# Mutating a minibinder against a response regulator receiver domain

The target was a response regulator receiver domain-containing protein from Halomicrobium zhouii.

Target sequence: MAVVEDVGQDTDPEGDEVDAPVEVLVVDDEPDLADLVQEFLERADDALVVTTATNARTGLQLVRERSFDAVVSDYHMLTMDGLTFLDRVADTEPAPPGILFSSDDAPELVEAAHDAGVPFVHKRMRSERFDRLASRVRTLAEDRRN

Starting binder: SMTPAEKRKLVKYLRGRILKLKHFSNFLVVQIGEAKAAIARGEDVALNRRRVRRRKGILARNRAGIVESKAEIAEILA

Computed backbone of the complex, before any changes:
Amino acid sequence: MAVVEDVGQDTDPEGDEVDAPVEVLVVDDEPDLADLVQEFLERADDALVVTTATNARTGLQLVRERSFDAVVSDYHMLTMDGLTFLDRVADTEPAPPGILFSSDDAPELVEAAHDAGVPFVHKRMRSERFDRLASRVRTLAEDRRN
Amino acid sequence: SMTPAEKRKLVKYLRGRILKLKHFSNFLVVQIGEAKAAIARGEDVALNRRRVRRRKGILARNRAGIVESKAEIAEILA
Repeated sequence: MAVVEDVGQDTDPEGDEVDAPVEVLVVDDEPDLADLVQEFLERADDALVVTTATNARTGLQLVRERSFDAVVSDYHMLTMDGLTFLDRVADTEPAPPGILFSSDDAPELVEAAHDAGVPFVHKRMRSERFDRLASRVRTLAEDRRN
Repeated sequence: SMTPAEKRKLVKYLRGRILKLKHFSNFLVVQIGEAKAAIARGEDVALNRRRVRRRKGILARNRAGIVESKAEIAEILA
């Protein structure tokens, strides 16, 4: 790749950055569900580019190897629950913001996410919940770009 | 062999998995119904037929996963 691309010389680079793809990592140990979350997020907002992982170890490896604007994790995963996983993501450099996206809304879980400063979106498994998740992801990505 | 702490962690995981698969199954039922209605209206018929087939396959796998997870919990707690 030559530096001759001069992508930084576009007449409206700030506008392009606002419209730039938002890279999202989705971690869920049910592959069919991870795929469906990707499908619905990308339908809800075509700026979202979703990568999926089906376990926390792969998710951490991806965060270390690539640049993500947000990480979306399910809670109930076998080797490492989603809050522990997102805590490990927060220790990476740079650390993308995390969102917990779970079917489990037990008050103890919701309180634990709030105490950890991790946004929580409930999987009611309706199309509008994916719109809400996409909106939350976009907001976190925009805040991180400050 | 699993320690009591490992058994509790696995049971908690399996119960969460059952909840997740039940919610996912409910969503799939709704999605299948919407795709069938679109077919009846003549909207994107080939696409919606593929959606029905694929989502029915996922629904069957979900239902099997729920049965399997319940059986695993029963074995752990036995």

All structures and binding effects described here were inferred by computation, and none was measured.

## The face of helix 1

Round 1 combined L21F and F27Y, and the model expected binding to fall sharply. The binder's Leu21 had rested against the target's Glu30, and its Phe27 among the target's Leu36, Phe40, Met125, Arg126 and Phe130. The variant could not be placed reliably. A hydroxyl may suit that largely oily patch poorly, but either mutation could have been responsible.

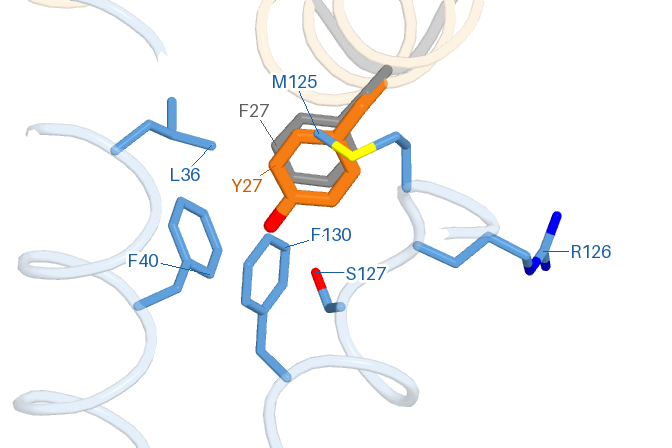
F27Y overlaid on the earlier pose near the target's Leu36, Phe40 and Phe130, with the old side chain gray, the new one orange and target residues blue. In every panel, a dashed line is a polar contact in that particular model; the text counts only contacts that most of the models share.

In round 2, L10V with Q31F left the binder much better at binding in the model, and this became the working design. Position 10 only grazed the target's Leu78 either way. Phe31 lay against the target's Phe40, as the glutamine had. A nonpolar partner for that ring plausibly helped, although the two mutations were not separated.

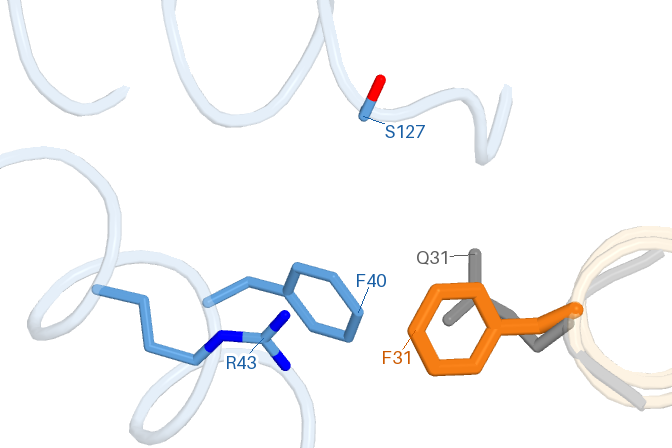
Q31F with the target's Phe40, Arg43 and Ser127.

Round 3 tried L21E with R61K, and the computed verdict was strongly detrimental. The binder's Leu21 had touched the target's Glu30, and its Arg61 had formed a salt bridge with the target's Asp32. No dependable pose emerged, though repulsion between the new glutamate and Glu30 was a reasonable suspect.

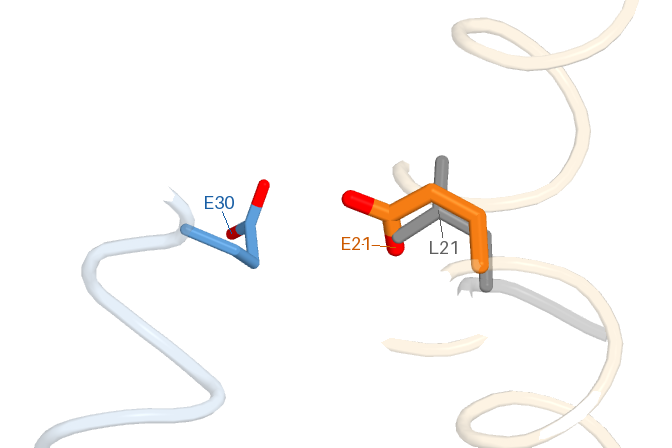
L21E beside the target's Glu30.

The F31M form in round 4 was predicted to grip more tightly and became the working design. Methionine kept the contact with the target's Phe40 and also reached its Leu36. The flexible chain probably fitted this hydrophobic stretch of helix better than a rigid ring.

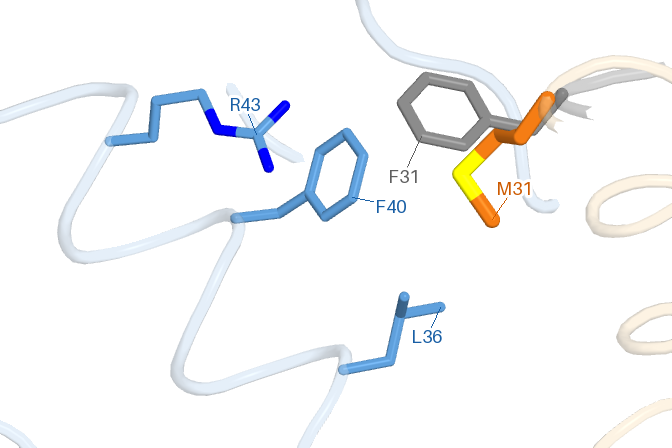
F31M with the target's Leu36, Phe40 and Arg43.

## Around the target's Asp32 and the neighbouring loops

After R61Y in round 5, predicted affinity stood far below that of the working design. Arginine's salt bridge to the target's Asp32 vanished, and tyrosine found no stable partner. New contacts elsewhere, with the target's Met125 and Ser127, apparently could not replace the charge pair.

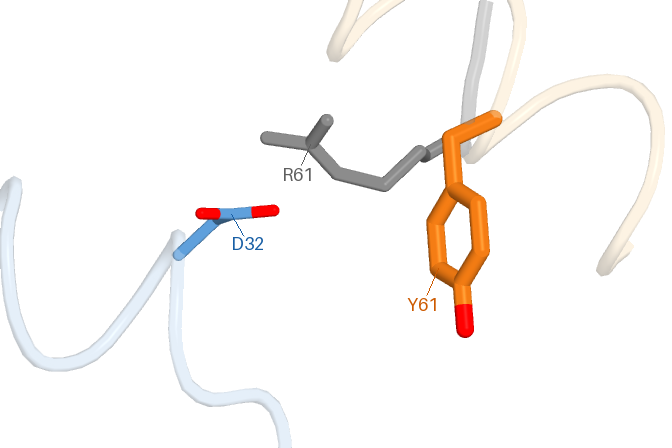
R61Y beside the target's Asp32.

Round 6, F24I with M31Q, appeared detrimental to modelled binding. The binder's Phe24 had spanned the target's Asp32, Leu33 and Leu36, whereas isoleucine reached only Leu33. Gln31 kept the target's Phe40 but lost Leu36. Both mutations thinned the nonpolar packing, so either could have contributed.

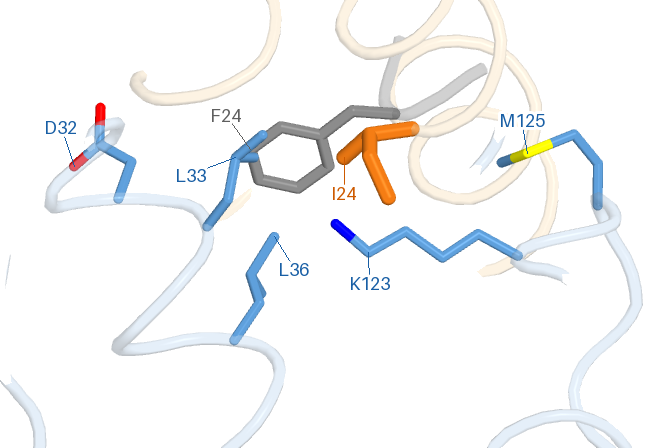
F24I with the target's Asp32, Leu33 and Leu36.

For G16Q in round 7, the model expected binding to hold. Glutamine leaned on the target's His76, which glycine had hardly reached. Other contacts shifted, with gains at the target's Asp29 and Glu30 and losses at its Asp74, Ser103 and Asp104, perhaps cancelling out. The mutation was not kept.

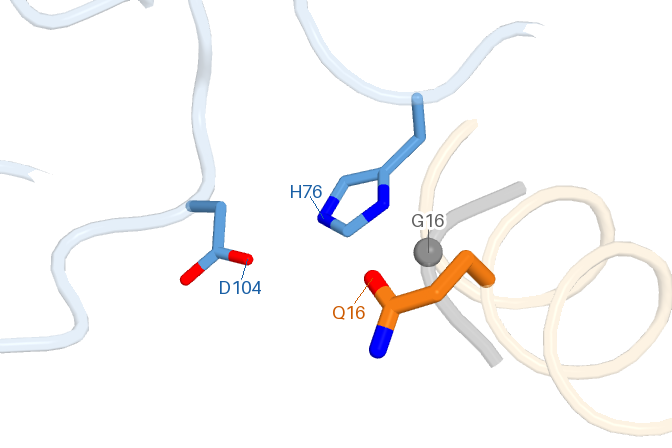
G16Q with the target's His76 and Asp104.

In round 8, H23A with E75R left the modelled binder no better or worse, and neither was retained. The binder's His23 had lain against the target's Ser103, while alanine only brushed that serine and Met125. Binder position 75 made no lasting contact in either form, so neither site seemed to bear much load.

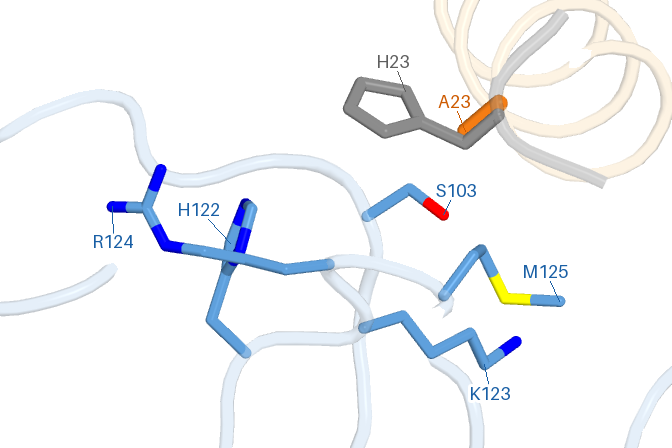
H23A with the target's Ser103, Lys123 and Met125.

Round 9 tested F24L alone, and the predicted effect was detrimental. Leucine kept the target's Leu33 and picked up its Met125, but gave up Asp32 and Leu36. This suggested that the breadth of the phenyl ring mattered, beyond hydrophobicity alone.

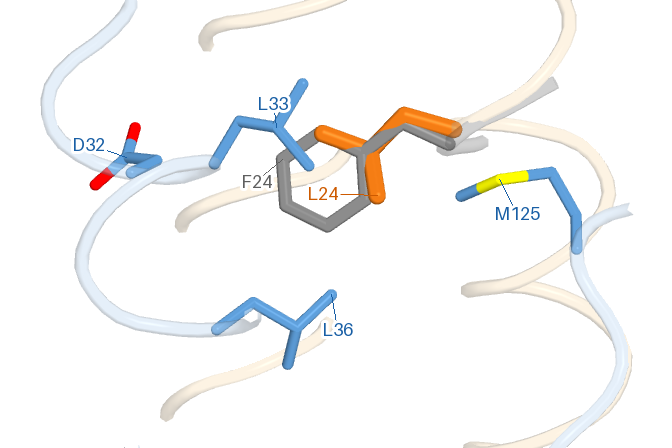
F24L among the target's Asp32, Leu33, Leu36 and Met125.

With F24W and M31Q in round 10, the binder was predicted to grip far less tightly. Its Phe24 and Met31 had both touched the target's Leu36, and the variant had no convincing bound arrangement. Tryptophan may have been too bulky, but the polar residue at 31 confounded that reading.

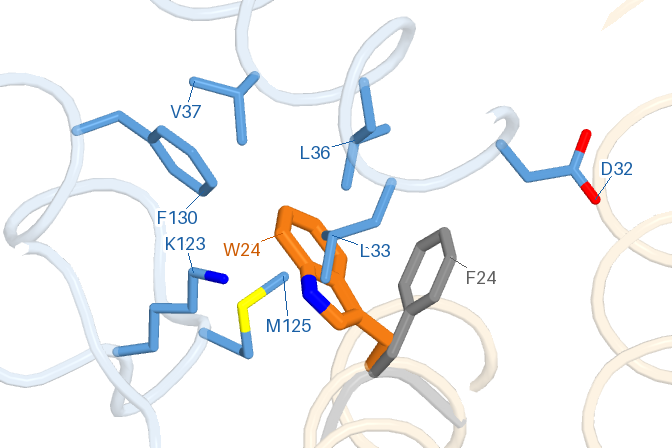
F24W overlaid on the earlier pose near the target's Leu33, Leu36, Val37 and Lys123.

## The charged flanks and the hydrophobic centre

Computed affinity after R51K in round 11 stood level with that of the working design, which kept its arginine. Lysine, like arginine, put a positive charge near the target's Arg43, so any repulsion presumably remained.

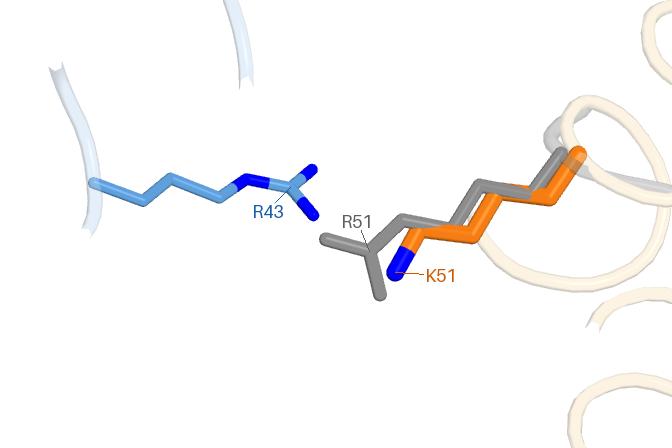
R51K near the target's Arg43.

Round 12 paired K12Q with F24Y and appeared highly detrimental in the prediction. Binder position 12 stayed at the fringe, by the target's His76. Tyr24 gained a hydrogen bond to the target's Lys123, but the binder's Phe27 and Met31 both lost hold of the target's Leu36. Accommodating the hydroxyl may have disturbed the surrounding packing, though its effect was not isolated.

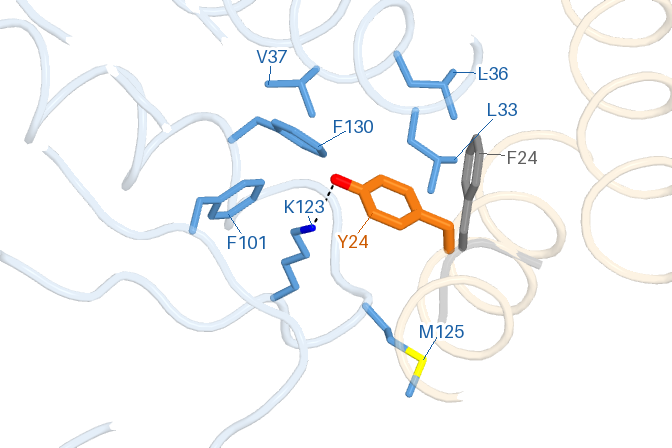
F24Y with the target's Leu33, Leu36 and Lys123.

For R17E in round 13, the model expected binding to drop steeply. The binder's Arg17 had formed a salt bridge with the target's Glu30, and after the charge reversal no trustworthy pose was found. The acidic loop carrying Glu30 would probably repel a glutamate.

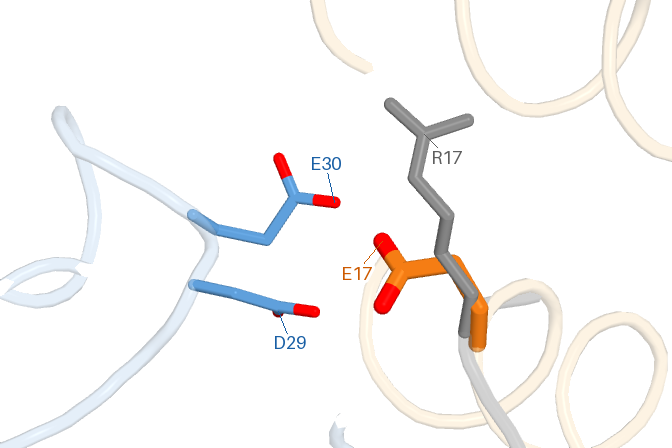
R17E overlaid on the earlier pose beside the target's Asp29 and Glu30.

In round 14, K20M with R51W left the binder worse at binding in the model. Its Lys20 had bridged the target's Asp28, Asp29 and Asp74. Methionine still lay against the target's Glu30 and Leu33 but could not pair with those carboxylates. Trp51 traded a like-charge approach to the target's Arg43 for a hydrogen bond to its Glu39, so the lost lysine seemed the likelier cause.

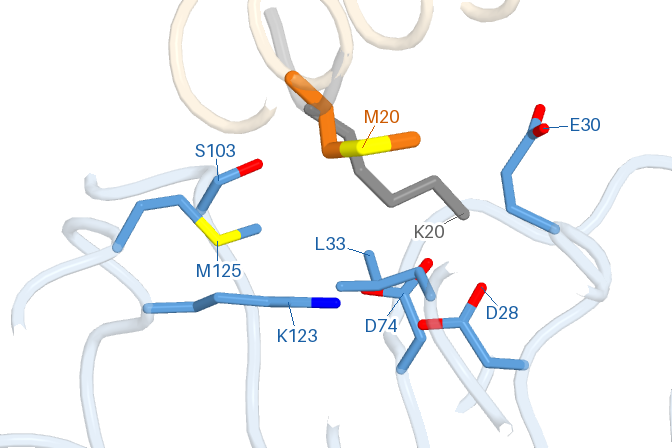
K20M with the target's Asp28, Glu30, Leu33 and Asp74.

Round 15 brought L21E and F27Y together, and the computed verdict was severely detrimental. Polar groups arrived where leucine had met the target's Glu30 and phenylalanine its hydrophobic patch, and the binder's placement became uncertain. Each mutation had fared badly with another partner, but neither was tested alone.

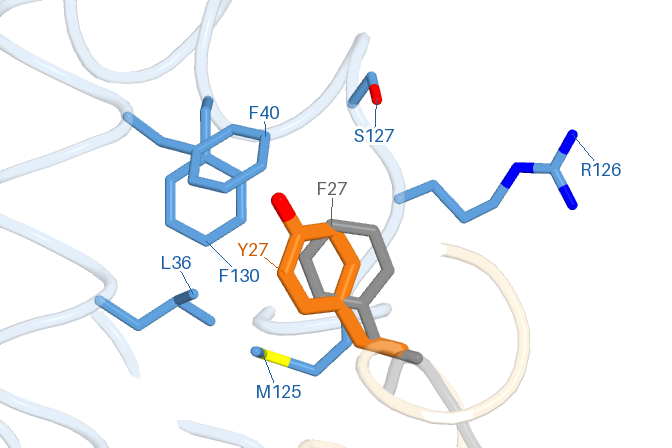
F27Y overlaid on the earlier pose among the target's Leu36, Phe40, Met125 and Phe130.

The K20R and F24Y form in round 16 was expected to grip much less tightly, and it gave no reliable pose to inspect. Arginine preserved the charge but may have fitted the target's aspartate cluster less well than lysine. Tyr24, already suspect from round 12, could equally have explained the loss.

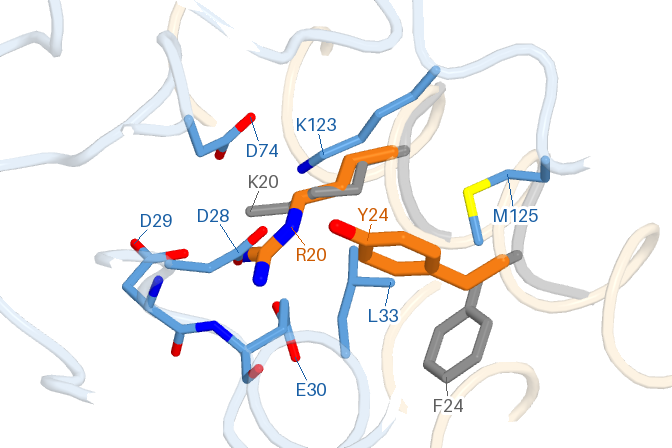
K20R and F24Y overlaid on the earlier pose near the target's Asp28, Asp29, Leu33 and Asp74.

## Helix 2 and the edges of the site

After L19G and I58Y in round 17, predicted affinity stood far below that of the working design. Glycine gave up leucine's contacts with the target's Ser103 and Asp104 and may also have loosened helix 1. Tyr58 kept the target's Asp32 and added its Leu36, but its own effect could not be separated.

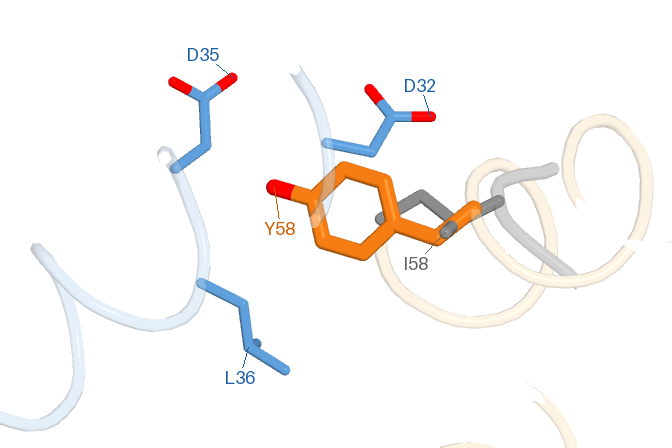
I58Y with the target's Asp32, Asp35 and Leu36.

Round 18, K12Y with R55Y, appeared beneficial to predicted binding, and both entered the working design. Tyr12 settled against the target's Tyr75 and His76, which lysine had only skimmed. The binder's Arg55 had paired with the target's Glu39 while sitting close to the like charge of its Arg43. Tyr55 hydrogen-bonded to both and laid its ring against the target's Leu36 and Phe40. Either tyrosine, or both, could have supplied the gain.

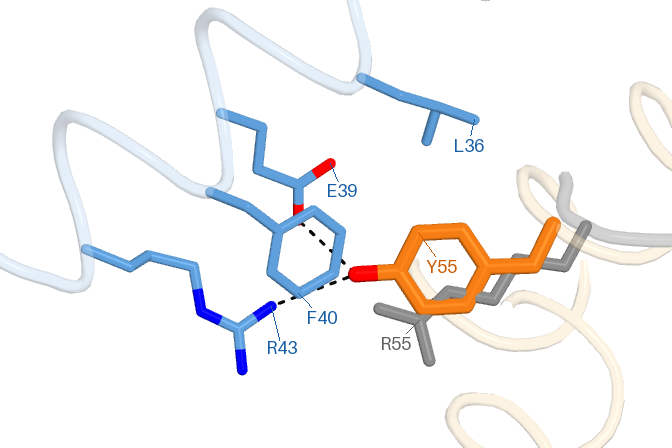
R55Y with the target's Leu36, Glu39, Phe40 and Arg43.

For Y55R with R61Y in round 19, the model expected binding to fall. The restored Arg55 lost the tyrosine's packing and hydrogen bonds and again faced the target's Arg43. Tyr61 merely grazed the target's Asp32, with the salt bridge gone. Because R61Y had been costly alone, this round could not establish the worth of Tyr55.

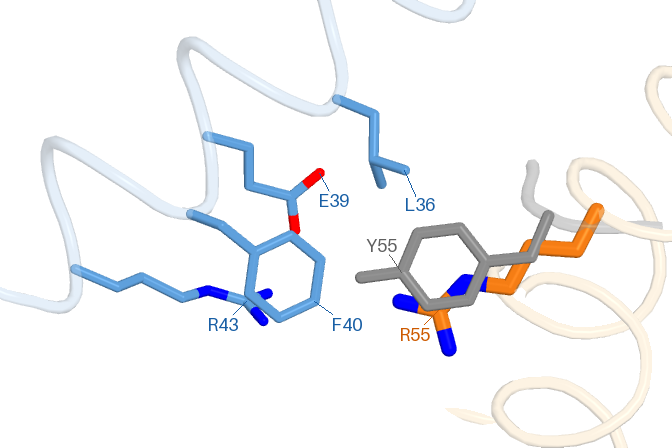
Y55R with the target's Leu36, Glu39, Phe40 and Arg43.

## The whole interface

The best design came from round 18 and differed from the start by L10V, K12Y, Q31M and R55Y. It was predicted to bind far better than the starting binder, with a confidently modelled interface.

Final binder: SMTPAEKRKVVYYLRGRILKLKHFSNFLVVMIGEAKAAIARGEDVALNRRRVRRYKGILARNRAGIVESKAEIAEILA

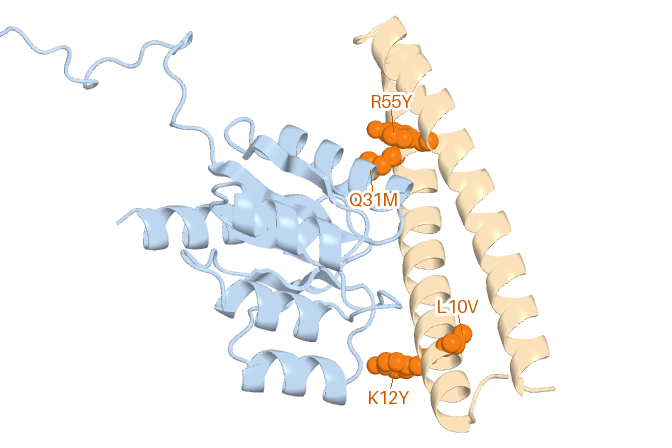
The final complex, with the target pale blue, the binder pale orange and side chains that differ from the start as orange spheres.

Against the target's acidic residues, the predictions favored positive charge on the binder: Arg17 facing Glu30, Lys20 facing Asp28, Asp29 and Asp74, and Arg61 facing Asp32. Single mutations supported both arginines, while the case for lysine rested on paired changes.

Over the target's hydrophobic surface around Leu33, Leu36 and Phe40, they favored phenylalanine at binder position 24, methionine at 31 and, less certainly, phenylalanine at 27. At the edges they preferred the binder's Tyr12 and Tyr55 as a pair, with Tyr55 offering both a ring and hydrogen bonds. Its Tyr13 contacted the target's Asp29 and His76 to Leu78 but was never varied, and positions 16, 23 and 51 each tolerated a substitution without gain.

The predictions argued most directly against reversing the charge at binder position 17, losing the salt bridge at 61 and trading the ring at 24 for a smaller aliphatic chain. Variants with tyrosine or tryptophan at 24, tyrosine at 27, glutamate or phenylalanine at 21, or glycine at 19 also fared poorly, though always alongside a second mutation.